A glutamate near the target's C-terminus drew the eye first. It lies on a helix lined with acidic residues, and the starting nanobody placed an arginine against it. The target was a 3'-5' exonuclease from Bacteroidota, a class of enzyme that trims nucleic acids from their 3' ends. None of what follows was measured at the bench: the structures were computed, and the binding outcomes were estimated from scores of the predicted interfaces.

Target sequence: MNIVKEISKEEIKDLPLWKFEGQITLVEKDEDWDEVIPKLWRAEILGFDTEAKPVFRKGQYNPVSLIQLATDDEVFLIRNLLCGFPGDLIRIFEDPAIIKVGAAIHDDLKDLQKLRKFKPAGFEDIGVIARENGMLQSGAKNLTAIFLKKRISKAQQTSNWEKAELTEAQMDYAATDAYLGLKVYEVFEEIGWV
Starting nanobody sequence: QVQLQESGGGLVQAGGSLRLSCAASGSTFDILVSGWYRQAPGKEREQVAGILVFGITNYADSVKGRFTISRDNDTVYLQMNSLKPEDTAVYYCAAATSVRGFRRGVYDYWGQGTQVTVSS

The predicted pose of the binder on its target:
């Protein structure tokens, strides 16, 4: 199997720009959980990411303000400061039978655990899997380019995730970040790395 | 939403070569798997070759070493060498938006087919 181990910035710029274009469900109210939790519980694999309002002064901290969970056909954007961080979601995060996969998720998990104590299980990192299988690059942008032949925008990465209303661009970015982890993981399954 | 158009079929003598092309148009953005299938008269459609968007390939045992699948942007090729009368069939291009179609042979889009006839 002859997989390129890295990709140049010039090669990435020639790739088509990609965003998630499926159904995005915004979770902003406690009552929304009644419909959302069953859908998450049925998933075998969820794409995972988080966002927080940027900190521009050393020593300051903002809590996680967005949790993204992606299925094959729907991405849930969970505004946890508005709808809560319920025990039912924590049970999903603690269940090793449901894979949660993202890119560079170590700090995301630590920050999420600052909201409530829980024992994460079934979390996977596409960057870690890639390095264990001989890749020279492990970042989300690089892995998306290598395995999906797409480039992604980082324009919203440092935007304000605590805004009263998220913009369409913010929702597209956040949804795409969680979805790409799922899609790259599916490639890793297909080629036998997981 | 995706249209596939095959070309390059025709009549060739045994031992000869042909190169099939498959041009994709429309919403090709999400295609992750492409492939070639063939169907001889009175037989079921069978997979010939498949290719993932990043270049990993598979082949039916009957064509290994003789056929090569490749891709360039939205065009997929099948180079067919050392052709045999048994290769006579209608050849179909296929594409999928799920990488899981690569192993399972489940494809979302199909071309109209191109005839390949290999004479003795």
């Amino acid at each position: 199997m002859n997989i390129v181990k890295e990709i140049s910035k010039e090669e990435i710029k020639d790739l088509p720009l990609w965003k998630f274009e499926g159904q995005i469900t915004l979770v902003e109210k406690d009552e929304d959980w009644d419909e959302v939790i069953p859908k998450l519980w049925r998933a075998e694999i969820l794409g995972f990411d988080t966002e927080a309002k940027p900190v521009f002064r050393k020593g300051q901290y903002n809590p996680v303000s967005l949790i993204q969970l992606a299925t094959d056909d729907e991405v849930f954007l969970i505004r946890n400061l508005l709808c809560g961080f319920p025990g039912d979601l924590i049970r999903i995060f603690e269940d090793p039978a449901i894979i949660k996969v993202g890119a560079a998720i170590h700090d995301d998990l630590k920050d999420l655990q600052k909201l409530r104590k829980f024992k994460p299980a079934g979390f996977e990192d596409i960057g870690v899997i890639a390095r264990e299988n001989g890749m020279l690059q492990s970042g989300a942008k690089n892995l998306t380019a290598i395995f999906l032949k797409k480039r992604i925008s980082k324009a919203q990465q440092t935007s304000n995730w605590e805004k009263a209303e998220l913009t369409e661009a913010q929702m597209d970015y956040a949804a795409t970040d969680a979805y790409l982890g799922l899609k790259v993981y599916e490639v890793f399954e297909e080629i036998g790395w997981v | 939403q995706v249209q596939l158009q095959e070309s390059g079929g025709g009549l060739v003598q045994a031992g000869g070569s042909l190169r099939l092309s498959c041009a994709a148009s429309g919403s090709t953005f999400d295609i992750l798997v492409s492939g070639w299938y063939r169907q001889a008269p009175g037989k079921e459609r069978e997979q010939v070759a498949g290719i993932l968007v990043f270049g990993i390939t598979n082949y039916a045992d009957s064509v290994k070493g003789r056929f090569t699948i490749s891709r360039d942007n939205d065009t997929v090729y099948l180079q067919m060498n050392s052709l045999k009368p048994e290769d006579t069939a209608v050849y179909y291009c296929a594409a999928a938006t799920s990488v899981r179609g690569f192993r399972r042979g489940v494809y979302d889009y199909w071309g109209q087919g191109t005839q390949v006839t290999v004479s003795s």

Numbering ran sequentially along each chain, not by an antibody scheme. The glutamate was the target's E190. In the starting model, the binder's R103 (CDR3) formed a salt bridge with it and F102 packed against it, while R100 paired with the target's E186 and E189. Beside this acidic patch lay a greasy one: F54 and I56 (CDR2) covered the target's M1, I3, F147 and V187, and L32 (CDR1) and V53 (CDR2) met L148. This design was the first reference.

## Candidate 1: F54W

With F54W, the predicted affinity of the binder for the target fell sharply, and the reference stayed as it was. F54, in CDR2, had packed on the target's I3, F147 and V187. The model gave no trustworthy placement for W54, so its new contacts are unknown. Tryptophan is bulkier than phenylalanine, and the pocket may not have had room for it.

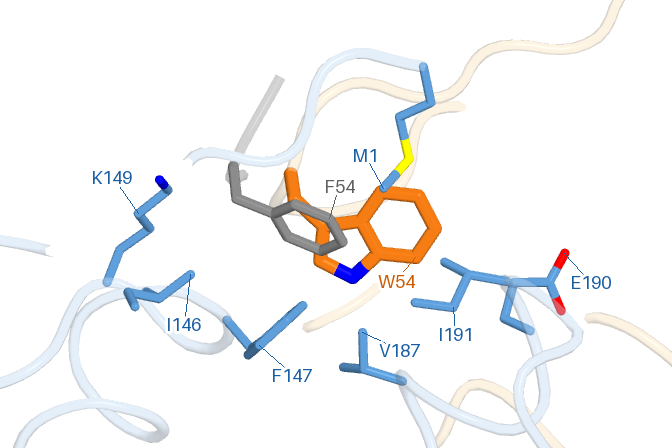
Close-up of F54W, with the old side chain in gray, the new one in orange and target residues including I3's neighbors M1, F147 and V187 in blue. Each close-up shows one of several predicted models, with close polar atoms joined by dashes; the discussion ignores those that don't recur across predictions.

## Candidate 2: D30F with V99T

For binding to the target, D30F together with V99T was predicted to be strongly detrimental, and the pair was dropped. D30 (CDR1) had only grazed the target's W18, whereas V99 (CDR3) had packed on E186, V187 and E190. Neither new side chain was placed reliably. Threonine is close to valine in size but more polar, which may have weakened the greasy contact with V187. The two swaps came together, so the blame cannot be divided.

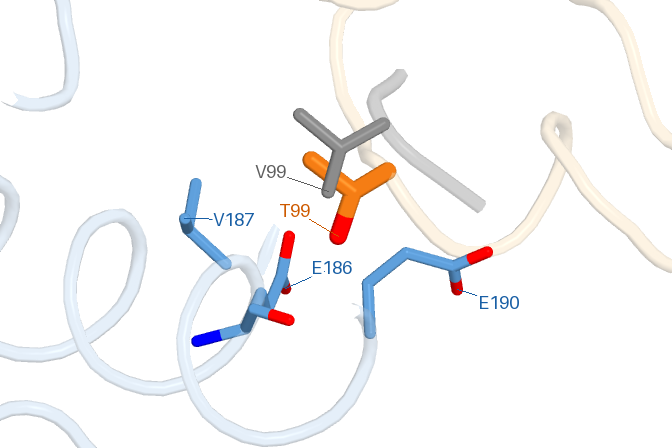
Close-up of V99T beside the target's E186, V187 and E190.

## Candidate 3: L32H with F102Y

Mutant: L32H with F102Y; predicted classification: strongly affinity-reducing. The reference was kept. L32 (CDR1) had packed on the target's L148, and F102 (CDR3) on E190. The model was unsure where H32 and Y102 would sit. Histidine is more polar than leucine and probably a poorer partner for L148, though the share of each swap in the loss stayed unknown.

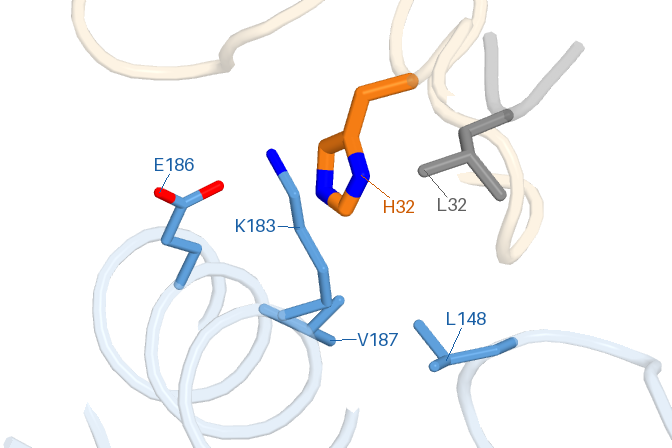
Close-up of L32H near the target's L148, K183, E186 and V187.

## Candidate 4: L32I with L52I

In silico, L32I with L52I was expected to lower affinity for the target by a large margin, so neither swap was carried forward. L32 had packed on the target's L148; L52 (CDR2) had come only marginally close to I191. No dependable pose emerged for either isoleucine. Both swaps kept the side chains greasy and equal in size, so polarity offers no explanation, and the contacts do not supply one.

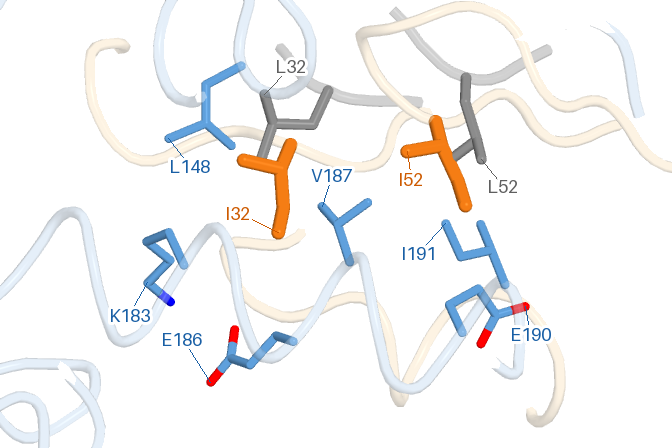
Close-up of L32I and L52I, with the target's L148, V187, E190 and I191 among the residues drawn.

## Candidate 5: V53I with I56L

Of the two, the reference and the variant with V53I and I56L, the better predicted binder was the variant, by a plain margin. It became the new reference. Both residues sit in CDR2. I53 kept the contacts V53 had made with the target's L148 and K149, while position 56 moved from M1 and I3 to I191. Isoleucine is larger than valine and may have filled the space against L148 more fully, but the pair was tested only as a pair.

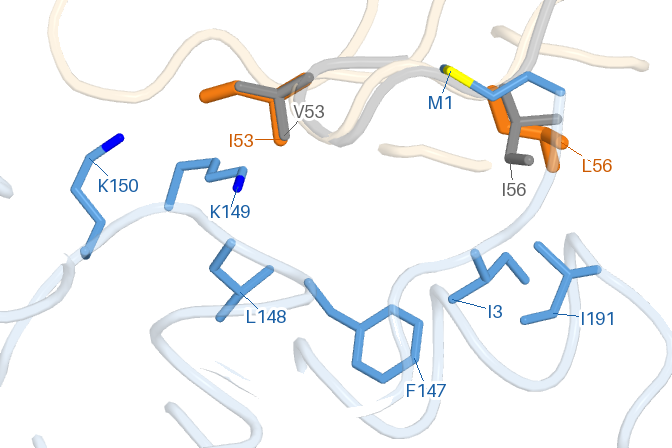
Close-up of V53I and I56L around the target's M1, I3, L148, K149 and I191.

## Candidate 6: L32W with R103S

With L32W and R103S, the predicted affinity of the binder for the target rose by a large margin, and both swaps entered the reference. L32 had touched only L148. W32 packed on the target's W18, L148, K150, Y179 and K183, and hydrogen-bonded to Y179. In CDR3, S103 gave up R103's salt bridge with E190 but kept a backbone hydrogen bond to it and added another hydrogen bond. Elsewhere, F29's backbone hydrogen bond shifted from K150 to W18, and R100 gained a salt bridge with E44. The broad aromatic surface of W32 is a likely source of the gain, although no variant separated it from R103S.

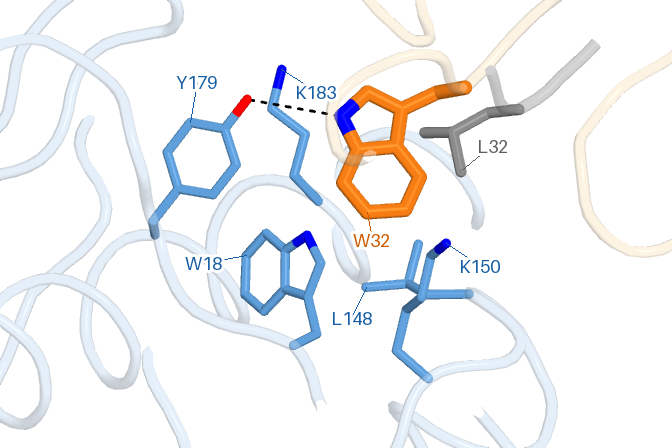
Close-up of L32W among the target's W18, L148, K150, Y179 and K183.

## Candidate 7: F29V with S98E

For binding to the target, F29V together with S98E was predicted to be strongly detrimental, and the reference held. F29 (CDR1) had packed on the target's W18 and E21, with a backbone hydrogen bond to W18. S98 (CDR3) had lain at the margin, near D72 and K183. Neither replacement was placed with any certainty. Valine is smaller than phenylalanine and has no ring, so it probably covered less of W18, but S98E may have contributed to the loss.

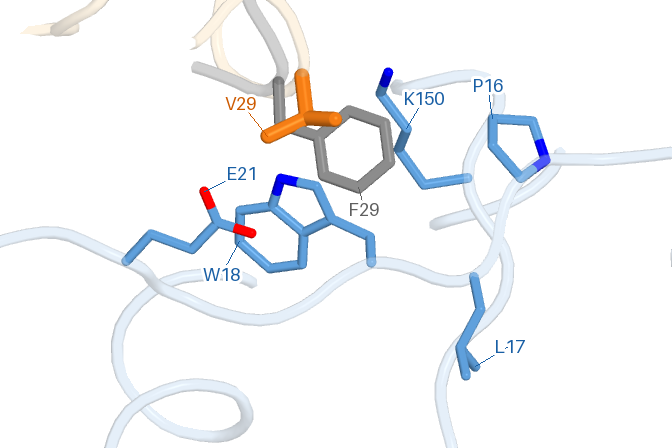
F29V laid onto the earlier design's pose, near the target's W18, E21 and K150.

## Candidate 8: F29D

Mutant: F29D; predicted classification: affinity-reducing, by a plain margin. The reference did not change. F29's packing on the target's W18 and E21 disappeared, as did its backbone hydrogen bond to W18. D29 instead brought a negative charge close to E21, itself negative, and that repulsion probably hurt. The neighboring D30 gained hydrogen bonds to W18 and to the backbone of E21, which evidently did not make up the difference in the prediction.

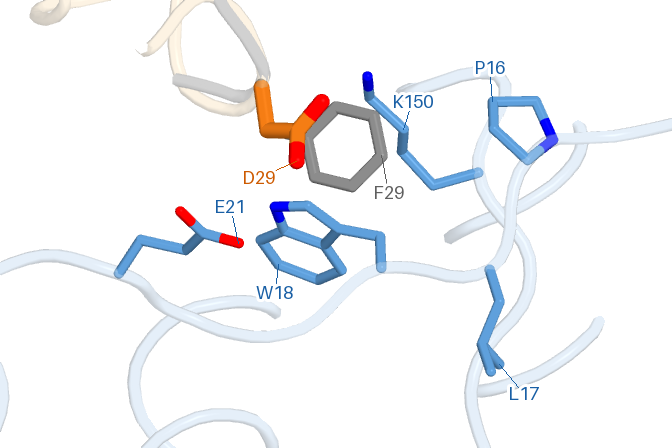
Close-up of F29D beside the target's W18, E21 and K150.

## Candidate 9: G55L

In silico, G55L was not expected to alter affinity for the target appreciably, and it was not carried forward. G55 (CDR2) had just reached the target's M1; L55 packed on F147. In the same model, F54 lost its contacts with F147 and V187, and F29 traded W18 for Y179. The new greasy contact may simply have offset the lost ones.

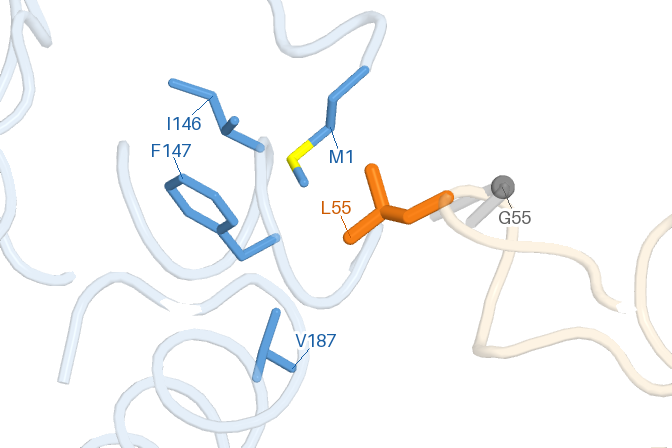
Close-up of G55L near the target's M1, I146, F147 and V187.

## Candidate 10: D30Y with G55Y

Of the two, the reference and the variant with D30Y and G55Y, the better predicted binder was the reference, by a large margin. Position 30 had no steady contact with the target before or after the swap. Y55 packed on the target's M1 and K149, and F54 again lost F147 and V187. Candidate 9 had lost those same F54 contacts without a clear penalty, so that loss alone does not account for the drop. The contacts leave it unexplained.

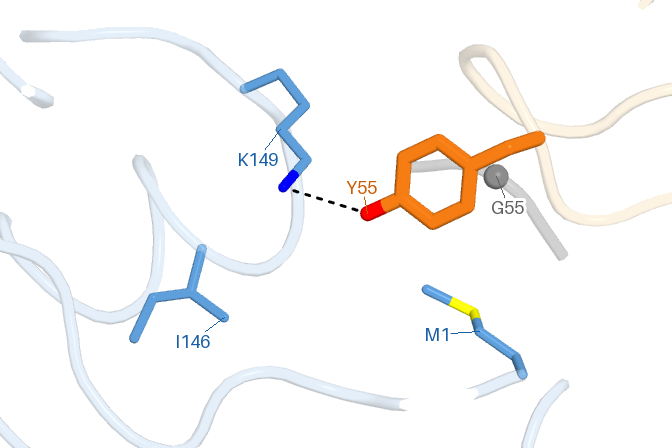
Close-up of G55Y with the target's M1, I146 and K149.

## Candidate 11: F102Q

With F102Q, the predicted affinity of the binder for the target fell by a plain margin, and F102 stayed in the reference. F102 (CDR3) had packed on the target's E190, which Q102 scarcely reached. S103 also lost its backbone hydrogen bond to E190, while V99 gained packing there and a backbone hydrogen bond to E186. Glutamine lacks phenylalanine's ring, and the lost packing surface probably mattered.

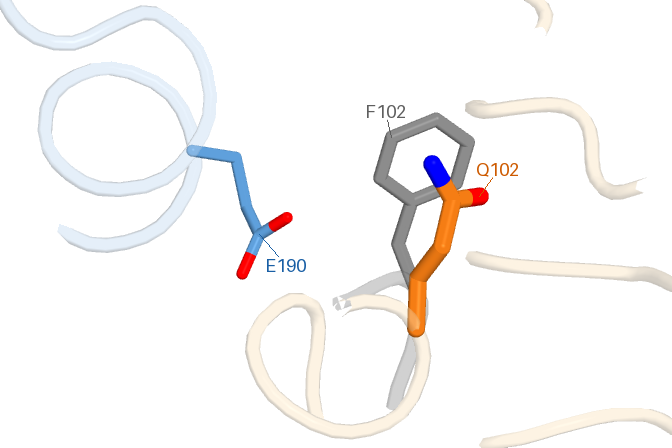
Close-up of F102Q against the target's E190.

## Candidate 12: F29D with I53V

For binding to the target, F29D together with I53V was predicted to be strongly detrimental, and the reference was unchanged. D29 again sat near the target's E21 without F29's packing, and D30 again hydrogen-bonded to W18. V53 still packed on L148, as I53 had. F29D alone had fared less badly against this same reference, which hints that the smaller valine added to the loss.

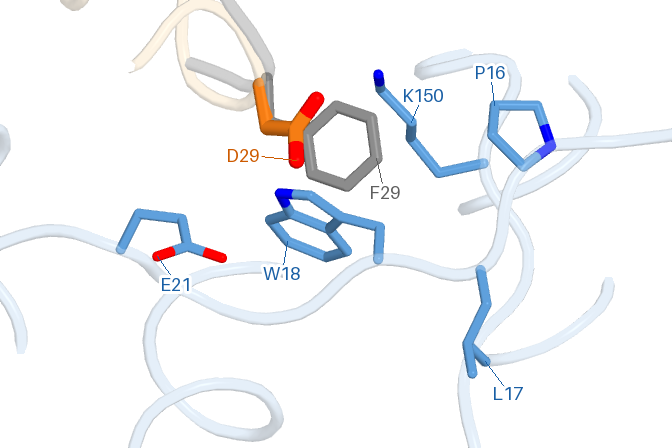
Close-up of F29D, with the target's P16, L17, W18, E21 and K150 drawn.

## Candidate 13: F29W

Mutant: F29W; predicted classification: affinity-enhancing, by a plain margin. W29 joined the reference. The backbone hydrogen bond to the target's W18 remained, while the side chain's packing moved from W18 and E21 to F20, E21, G22 and Y179. F54 also picked up I191. Tryptophan's larger aromatic surface probably explains the wider contact, and this swap was tested alone.

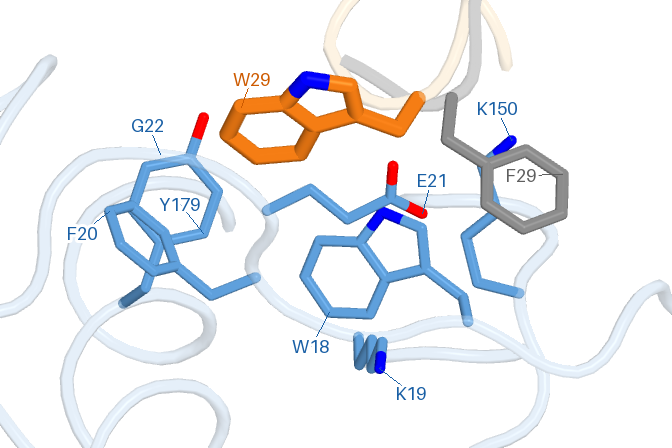
Close-up of F29W among the target's W18, F20, E21, G22 and Y179.

## Candidate 14: L52T

In silico, L52T was expected to lower affinity for the target by a large margin, so L52 was retained. L52 (CDR2) had packed on the target's E190; T52 made no steady contact. Several new contacts appeared around it: L56 on E190, R100 on I45, and a salt bridge from R104 to E44. They did not rescue the prediction. Threonine is smaller and more polar than leucine, and it probably left the surface less well covered.

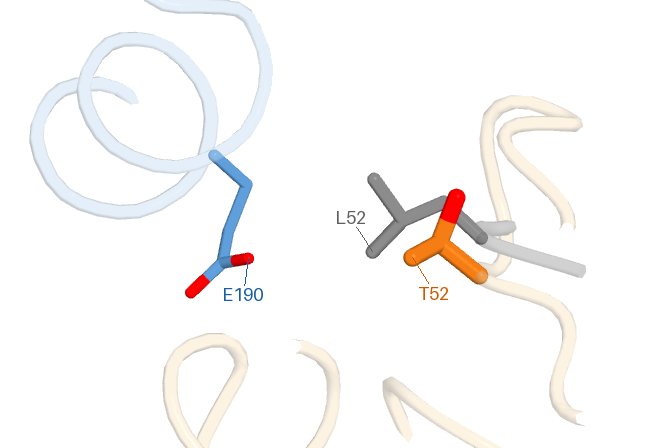
Close-up of L52T beside the target's E190.

## Candidate 15: I53E

Of the two, the reference and the I53E variant, the better predicted binder was the reference, by a large margin. I53 (CDR2) had packed on the target's L148 and K149. E53 gave up that packing for a salt bridge with K150, and W29 gained contact with W18. Putting a charge where a greasy side chain had met L148 probably cost more than the salt bridge returned.

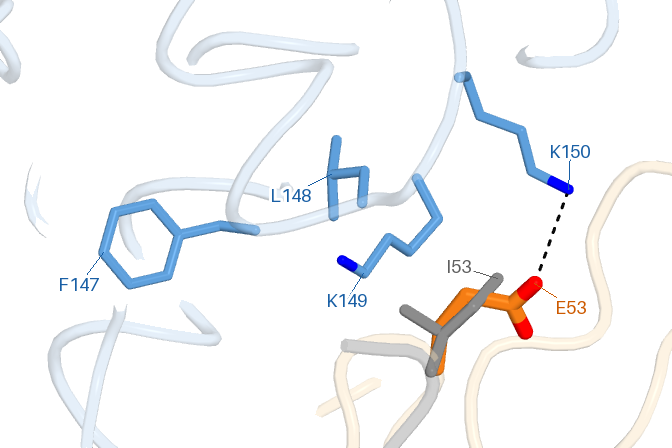
Close-up of I53E near the target's F147, L148, K149 and K150.

## The design that stood at the end

The overall best was the reference set by candidate 13. It carried F29W, L32W, V53I, I56L and R103S, and was predicted to bind far better than the starting design.

Final nanobody sequence: QVQLQESGGGLVQAGGSLRLSCAASGSTWDIWVSGWYRQAPGKEREQVAGILIFGLTNYADSVKGRFTISRDNDTVYLQMNSLKPEDTAVYYCAAATSVRGFSRGVYDYWGQGTQVTVSS

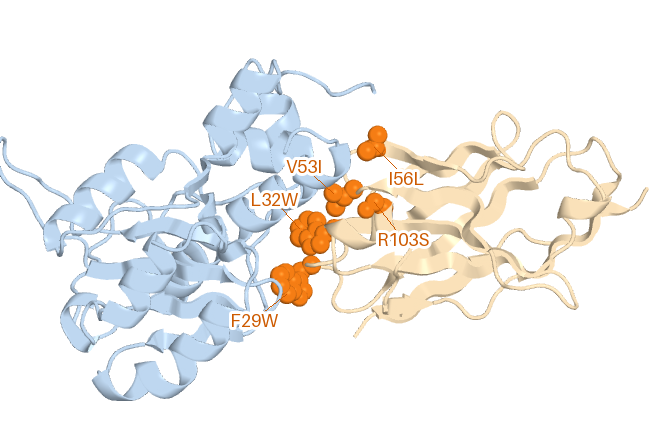
The whole final complex, with the target in pale blue, the binder in pale orange, and the side chains that differ from the start as orange spheres.

## What this target wants from a binder

The predictions favored large aromatics in CDR1. At position 29, tryptophan beat phenylalanine, and aspartate, close to the target's E21, was worse. At position 32, tryptophan reached W18, L148 and Y179 together, though its gain arrived with R103S.

CDR2 called for fitted, greasy side chains. Leucine at 52 was preferred to threonine, and phenylalanine at 54 to tryptophan, so bigger was not always better. At 53, isoleucine was favored over glutamate and, less certainly, over valine. Leucine at 56 was supported only alongside V53I. Position 55 tolerated leucine without benefit; tyrosine there was tried only with D30Y.

In CDR3, phenylalanine at 102 was favored over glutamine for covering E190. Valine at 99 packed by E186 and V187, but its one replacement came with another swap. R100 was never varied, yet its salt bridges with E44 and E189 suit this acidic surface. Serine at 103 kept hydrogen bonds to E190, with its own effect unresolved.

The predictions advise against adding negative charge near E21 or over L148, against trading greasy contacts for polar ones in CDR2, and against assuming that a new salt bridge or hydrogen bond will repay lost packing.